Client: The target is a bacterial transcriptional regulator of the HxlR family.

Target sequence: MKKQRKPSDFCCPVELTLNVIGGKWKSVILFYLINKGTLRFNEFRRLMPRITLQMLTNQLRELEVDGVVHREVYPQVPPKVEYSLTPFGKSLEPIILLMLEWGRRHEKRLLAGTGEGAEAPLEEMGAPVEVPVRPPRRAYPGRA

Starting binder: MEEELSEEEKERRYREFERNLREIEREYKKRYKKMSEEEREEFEDELYAYIYWELDSLGRKGAEEEAERIWRFLLRMLR

The two are predicted to dock like this:
């Protein structure tokens, strides 16, 4: 259940963004939709084999409620359901790609904390995305 | 954004959902046993998602637990 939001509930607009894409799985789901365009439910599970059925269902539902993901149901037997980004969801693409680039650049450092039993390093997803090196524009202290 | 539903509308939509589940059972009674393992996994995953979405959209408390129970029951009927 989502809380009613008031300006005093936020100290920084980044919090607003995290309310939409925060957590372990939402940003990864968005990346795959950016990368693949349209996906069916089981295609997500193959791309993210560690996500549970219940978690994926919940994450996709929350993204749909937030207006980020579009769920298209085709009337057939069985129903065919496809997931894609809305125009609002597509506006998140620059953020998701910067998250990918940062993770790629620091992969060895980030994986070193997992020890020798860690899985193989993440594979590159393509040519590196150029990332602006200068700080973001000065934002405000505290709120949107 | 979800519309707020009256109790009467929730009841009508729940009955429609139940009819849909019976139709799915009827349509898949023989087909499910003929599916490959990969086809069954795909069907089972999408069925769970369908059940969950219907229950959650009706504002039912505990939609995940209820969806799991309905999903497991329906799969037993198909197997």
């Amino acid at each position: 259940m989502k809380k009613q939001r008031k300006p005093s509930d936020f100290c920084c607009p980044v919090e607003l963004t995290l309310n939409v894409i925060g957590g372990k799985w939402k940003s990864v789901i968005l990346f795959y939709l950016i990368n693949k365009g349209t996906l069916r439910f089981n295609e997500f599970r193959r791309l993210m084999p560690r996500i549970t059925l219940q978690m994926l269902t919940n994450q996709l539902r929350e993204l749909e409620v937030d207006g980020v993901v579009h769920r298209e149901v085709y009337p057939q037997v069985p129903p065919k359901v496809e997931y894609s980004l809305t125009p609002f969801g597509k506006s998140l693409e620059p953020i998701i790609l910067l998250m990918l680039e940062w993770g790629r650049r620091h992969e060895k450092r980030l994986l070193a904390g997992t020890g020798e039993g860690a899985e193989a390093p993440l594979e590159e997803m393509g040519a590196p995305v150029e990332v602006p090196v200068r700080p973001p524009r000065r934002a405000y202290p505290g709120r949107a | 954004m979800e519309e707020e539903l009256s109790e009467e509308e929730k009841e009508r939509r729940y009955r429609e959902f139940e009819r849909n589940l019976r139709e799915i059972e009827r349509e898949y009674k023989k087909r499910y046993k003929k599916m490959s393992e990969e086809e069954r996994e795909e069907f089972e995953d999408e069925l769970y998602a369908y059940i969950y979405w219907e229950l959650d959209s009706l504002g039912r408390k505990g939609a995940e637990e209820e969806a799991e129970r309905i999903w497991r029951f329906l799969l037993r009927m198909l197997r």

Consultant: All structures and outcomes here are predicted from models of the complex, not measured.

Client: What does D45L do?

Consultant: It ranks far lower than the start, which remains the current lead. Asp45, in the binder's second helix, lies against target Phe41 and Leu53 and forms a salt bridge with Arg45. With leucine, no reliable binding arrangement emerges. Leucine is similar in size but cannot pair with arginine, so the charge probably matters.

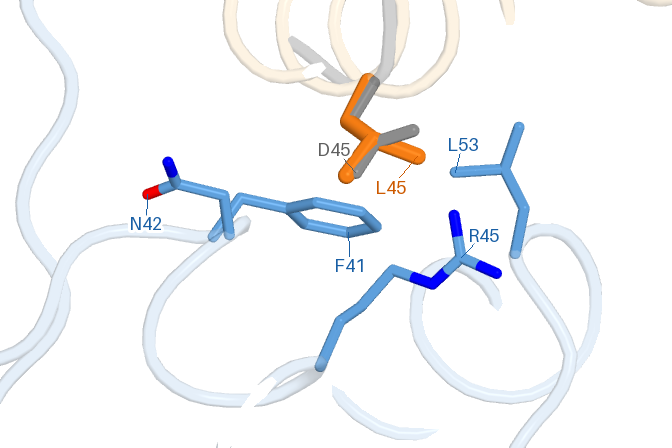
D45L laid onto the earlier pose near target Phe41, Arg45 and Leu53, with the old side chain gray, the new orange and target residues blue. Throughout, dashed lines are the polar contacts of just the one model drawn; the text goes by what most predictions agree on, which may be fewer bonds.

Client: And D45I/W71I?

Consultant: This mutant also ranks far lower, and its placement is uncertain. It gives up the same salt bridge, plus the contact between Trp71, in the binder's third helix, and target Leu53. The two effects cannot be separated, though losing the acid may be enough.

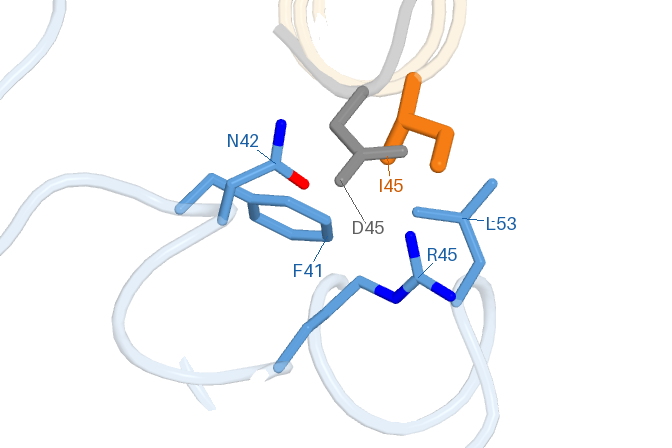
D45I beside target Phe41, Arg45 and Leu53.

Client: How about D45E/W53H?

Consultant: Its rank is about level with the lead's. Glutamate preserves the bridge to target Arg45, consistent with a need for negative charge. In the same helix, Trp53 spreads across target Leu60, Arg61, Glu64, Arg71 and Tyr83. The smaller histidine trades some of that packing for hydrogen bonds to Arg71, Tyr83 and the Thr57 backbone. Neither mutation is kept.

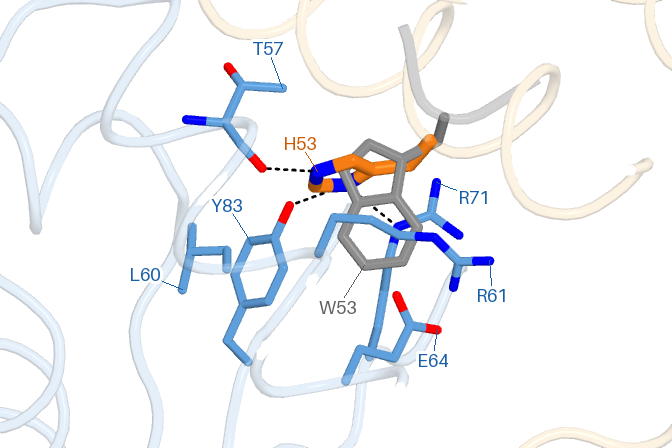
W53H among target Thr57, Arg61, Arg71 and Tyr83.

Client: What happens with E2F?

Consultant: The ranking hardly moves, so the lead stays. Glu2, in the binder's opening loop, pairs with target Arg61, while phenylalanine finds no lasting partner. That salt bridge appears dispensable.

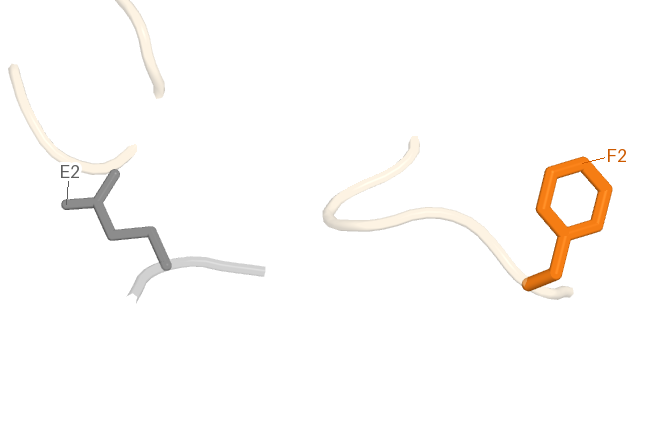
E2F, with the old binder laid onto the new pose and no target residue close enough to draw.

Client: And E64H?

Consultant: It ranks higher and becomes the current lead. Glu64, in the binder's third helix, only grazes target Gln54 and Asn58. Histidine rests against both and hydrogen-bonds to Asn58. A polar ring probably suits these neutral amides because it offers both a packing surface and a hydrogen-bonding partner.

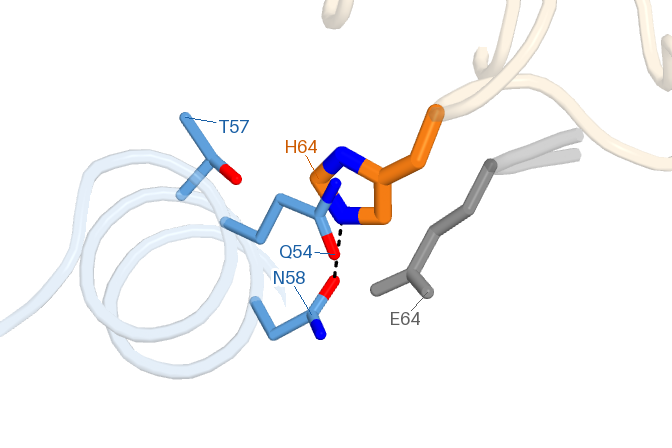
E64H near target Gln54, Thr57 and Asn58.

Client: Where does E2Y/A49V land?

Consultant: It ranks lower and is dropped. Binder position 2 is marginal with either residue. Valine at 49, in the second helix, touches target Phe41 as alanine does, but binder Glu46 loses its hydrogen bonds to the backbone of Phe41 and Asn42. Crowding by the branched valine is plausible, though the pair leaves the cause open.

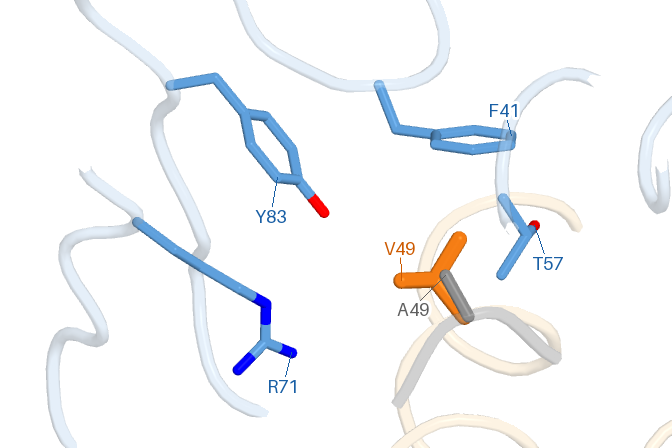
A49V near target Phe41, Thr57, Arg71 and Tyr83.

Client: What about W53S?

Consultant: This one ranks far higher and takes over as lead. Serine replaces tryptophan's broad packing with a hydrogen bond and close contact to target Arg71. The binder shifts, bringing its Ala49 against target Val81 and its Tyr50 against Val73. The large ring may have been holding the second helix away from the target's strands.

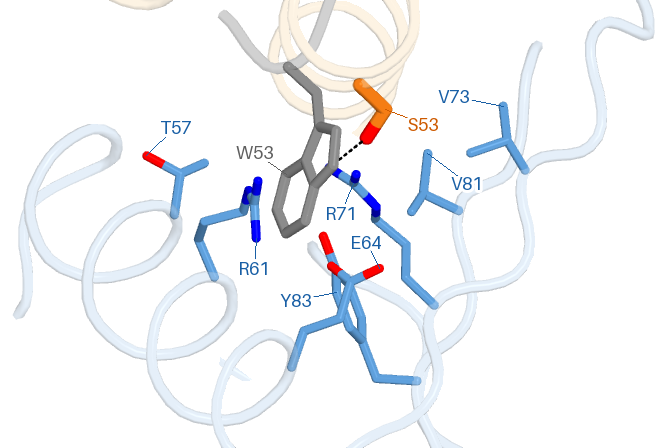
W53S near target Arg61, Arg71, Val73 and Val81.

Client: Does L47V change anything?

Consultant: It ranks about the same, so leucine stays. Leu47, in the binder's second helix, brushes Pro79 in a target loop. Valine makes firmer contact with that proline, without evident benefit.

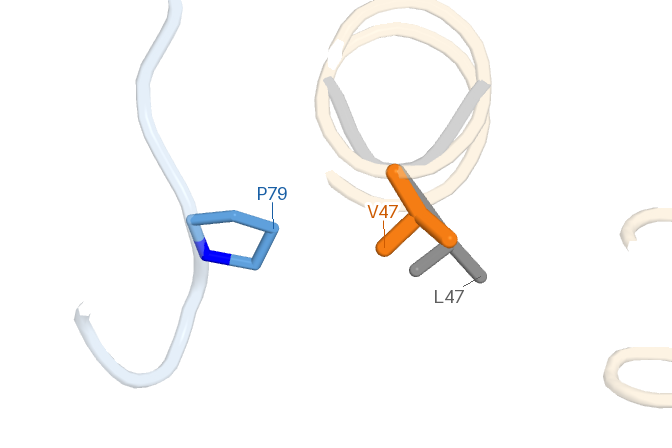
L47V beside target Pro79.

Client: And E42D/S53Q?

Consultant: The mutant ranks far lower. Shortening binder Glu42, also in the second helix, switches its salt bridge from target Arg40 to Arg46. Glutamine at 53 exchanges serine's hydrogen bond with Arg71 for bonds to Tyr83 and the Thr57 backbone. The binder moves, and its Asp45 loses touch with target Asn42. Either change in length could be responsible.

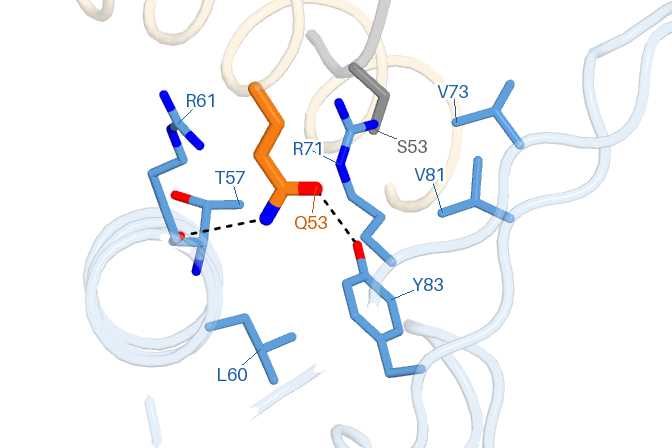
S53Q among target Thr57, Arg71 and Tyr83.

Client: How does Y28F/E41K fare?

Consultant: It ranks below the lead. Phenylalanine at 28, in the binder's first helix, retains tyrosine's contacts with target Val77 and Pro78. Lysine at 41, in the second helix, loses glutamate's salt bridge to target Arg134. A positive charge facing an arginine-rich surface could be unfavorable, but neither mutation is tested alone.

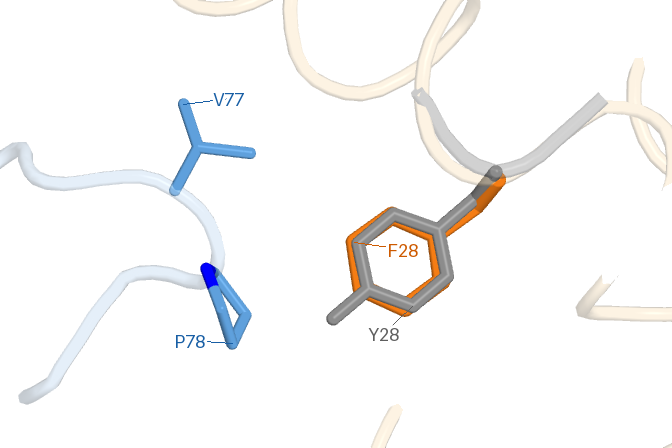
Y28F beside target Val77 and Pro78.

Client: What does E46L give?

Consultant: A far lower rank. Glu46, in the binder's second helix, forms a salt bridge with target Arg40 and accepts a hydrogen bond from the Asn42 backbone. Leucine still touches Asn42 but can make neither polar interaction, which likely explains the drop.

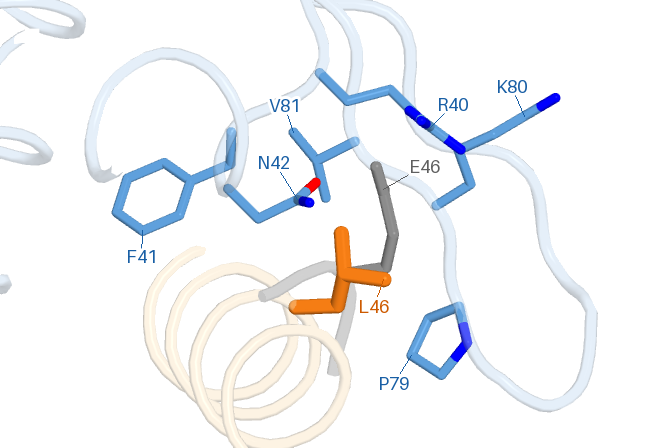
E46L near target Arg40, Phe41 and Asn42.

Client: And A49L?

Consultant: It ranks lower. Leucine meets the same target residues as alanine, Phe41 and Val81, but the pose shifts and binder Glu27 leaves target Val77. The extra bulk seems to displace the binder instead of filling a cavity.

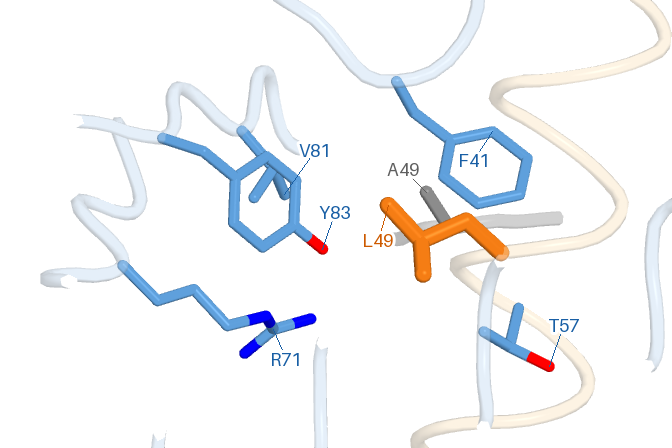
A49L near target Phe41 and Val81.

Client: What about E46Y?

Consultant: Tyrosine here ranks far lower. It abandons target Arg40 and Asn42 to lie against Pro78 and Val81, hydrogen-bonding to the Pro79 backbone as the binder shifts. Together with the leucine mutant, this suggests that other contacts do not readily replace glutamate's carboxylate.

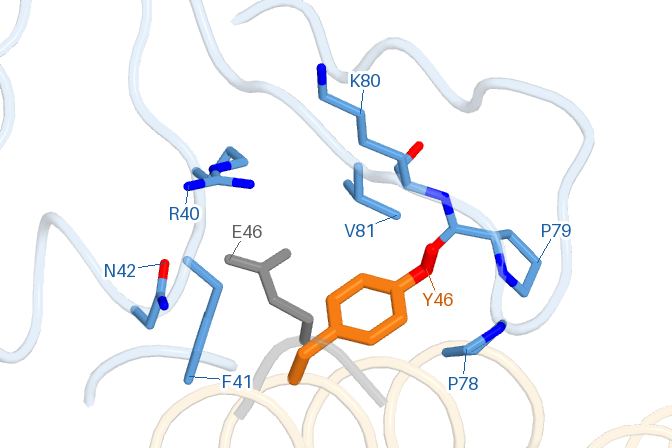
E46Y near target Arg40, Asn42, Pro78, Pro79 and Val81.

Client: How does S53D compare?

Consultant: It ranks far lower than the lead. Aspartate replaces serine's hydrogen bond with salt bridges to target Arg61 and Arg71. However, the pose changes, and binder Ala49 and Tyr50 come away from target Val81 and Val73. The new charge pairs may cost the close fit that serine allows.

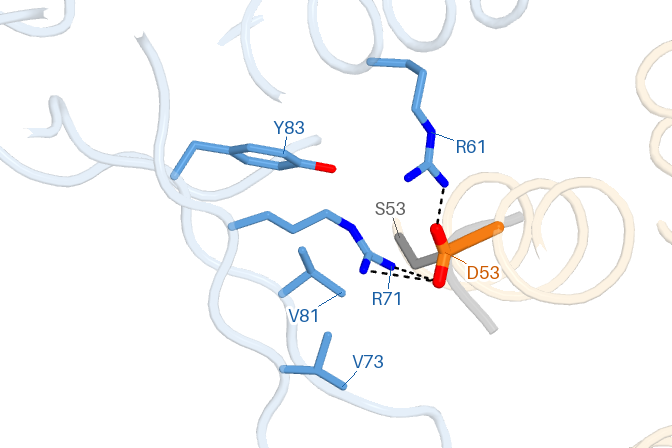
S53D among target Arg61, Arg71, Val73 and Val81.

Client: And E41N?

Consultant: Its rank is essentially unchanged, and it is not adopted. Asparagine loses the bridge to target Arg134 and only skims Asn42. That bridge therefore looks optional, and its loss alone probably does not explain Y28F/E41K.

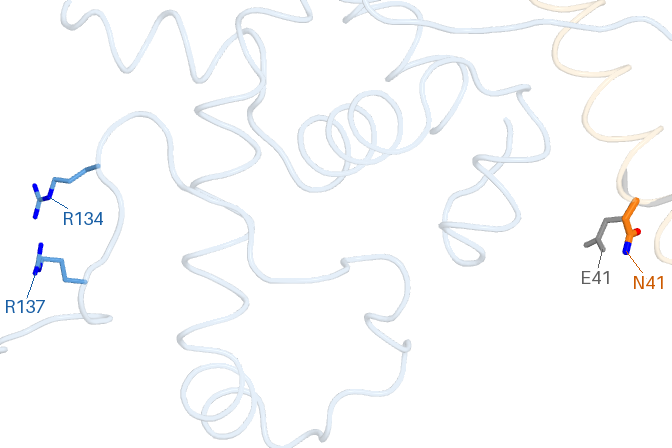
E41N with target Arg134 and Arg137.

Client: What comes of N20H/Y28M?

Consultant: It ranks higher, making it the new lead. Both positions lie in the binder's first helix. Histidine settles onto target Pro75, which asparagine hardly reaches, while methionine keeps tyrosine's contact with Val77 but releases Pro78. Binder Phe43 now meets Pro78 and Pro79. The pair seems to fit this proline-rich, nonpolar loop better, though neither mutation can take sole credit.

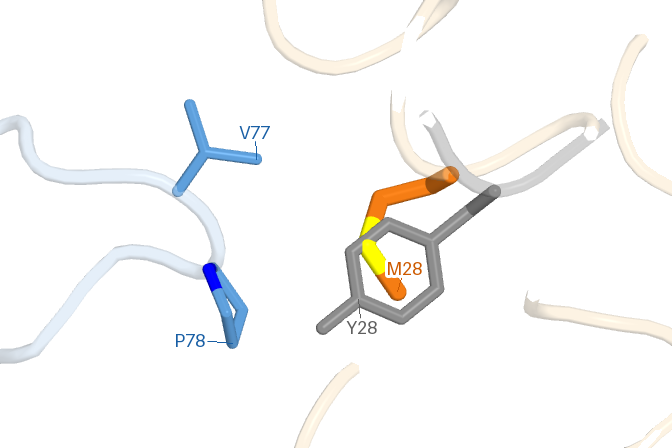
Y28M beside target Val77 and Pro78.

Client: And L47Y?

Consultant: It ranks lower. Tyrosine sits against target Pro79 just as leucine does in the lead, and farther away binder His64 loses a hydrogen bond to target Thr57. The local contacts offer no clear explanation.

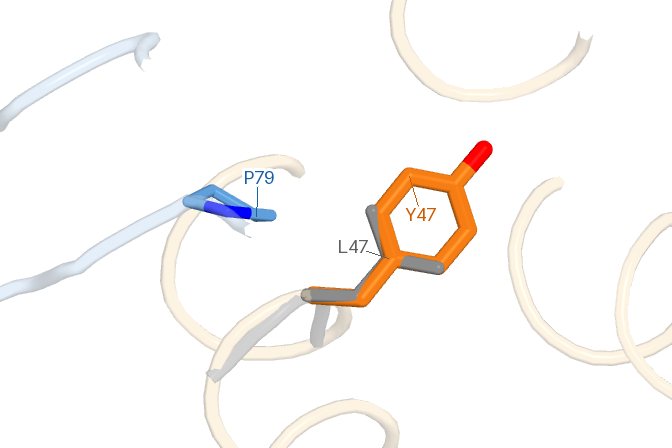
L47Y beside target Pro79, with the old binder laid onto the new pose.

Client: What does A49F do?

Consultant: This mutant ranks far lower. The ring reaches beyond target Phe41 and Val81 to Thr57, Leu60, Arg71 and Tyr83. Yet the binder shifts, breaking the salt bridge from its Glu42 to target Arg40 and the hydrogen bond from its Asp45 to Asn42. As with leucine, added bulk seems to disturb the surrounding interface.

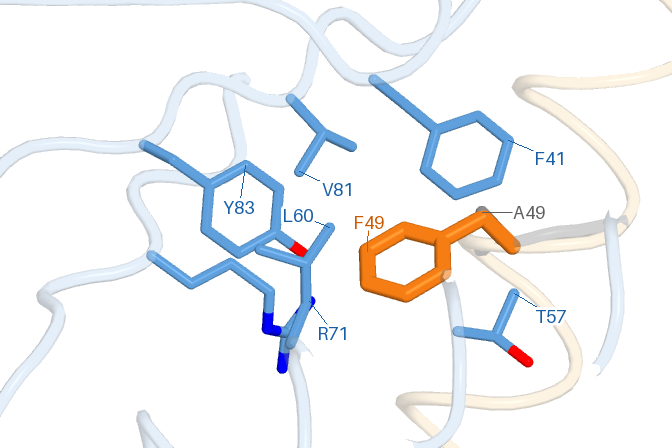
A49F among target Phe41, Thr57, Leu60, Arg71, Val81 and Tyr83, with the old binder laid onto the new pose.

Client: Which design is best overall?

Consultant: The current lead, carrying N20H/Y28M/W53S/E64H. It ranks far higher than the start, and its interface is predicted with confidence.

Final binder: MEEELSEEEKERRYREFERHLREIEREMKKRYKKMSEEEREEFEDELYAYIYSELDSLGRKGAHEEAERIWRFLLRMLR

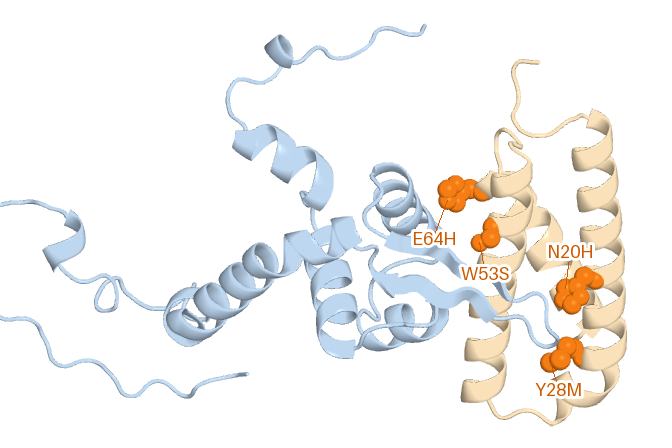
The whole final complex, with the target pale blue, the binder pale orange and side chains that differ from the start as orange spheres.

Client: So what does this target want from a binder?

Consultant: The predictions favor a second helix that combines well-placed acids with small side chains. Binder position 45 wants an acid facing target Arg45, and 46 a glutamate that can reach the backbone of target Phe41 and Asn42. Binder Glu42 and Asp56 also pair with target arginines, though neither is tested alone. Alanine is favored at binder 49, against target Phe41 and Val81, and small, neutral serine at 53, beside target Arg71.

Around that core, the models favor histidine at binder 64, against target Gln54 and Asn58. They also favor packing along the target's Pro75 to Pro79 loop, supplied by binder residues including His20, Met28, Phe43, Leu47 and Tyr50. The salt bridges from binder positions 2 and 41 appear expendable.

The changes to avoid are uncharged hydrophobic residues at binder 45 or 46, bulk at 49, tyrosine at 47, and tryptophan or aspartate at 53. On this target, extra contacts or salt bridges are not predicted to help when they unseat the second helix.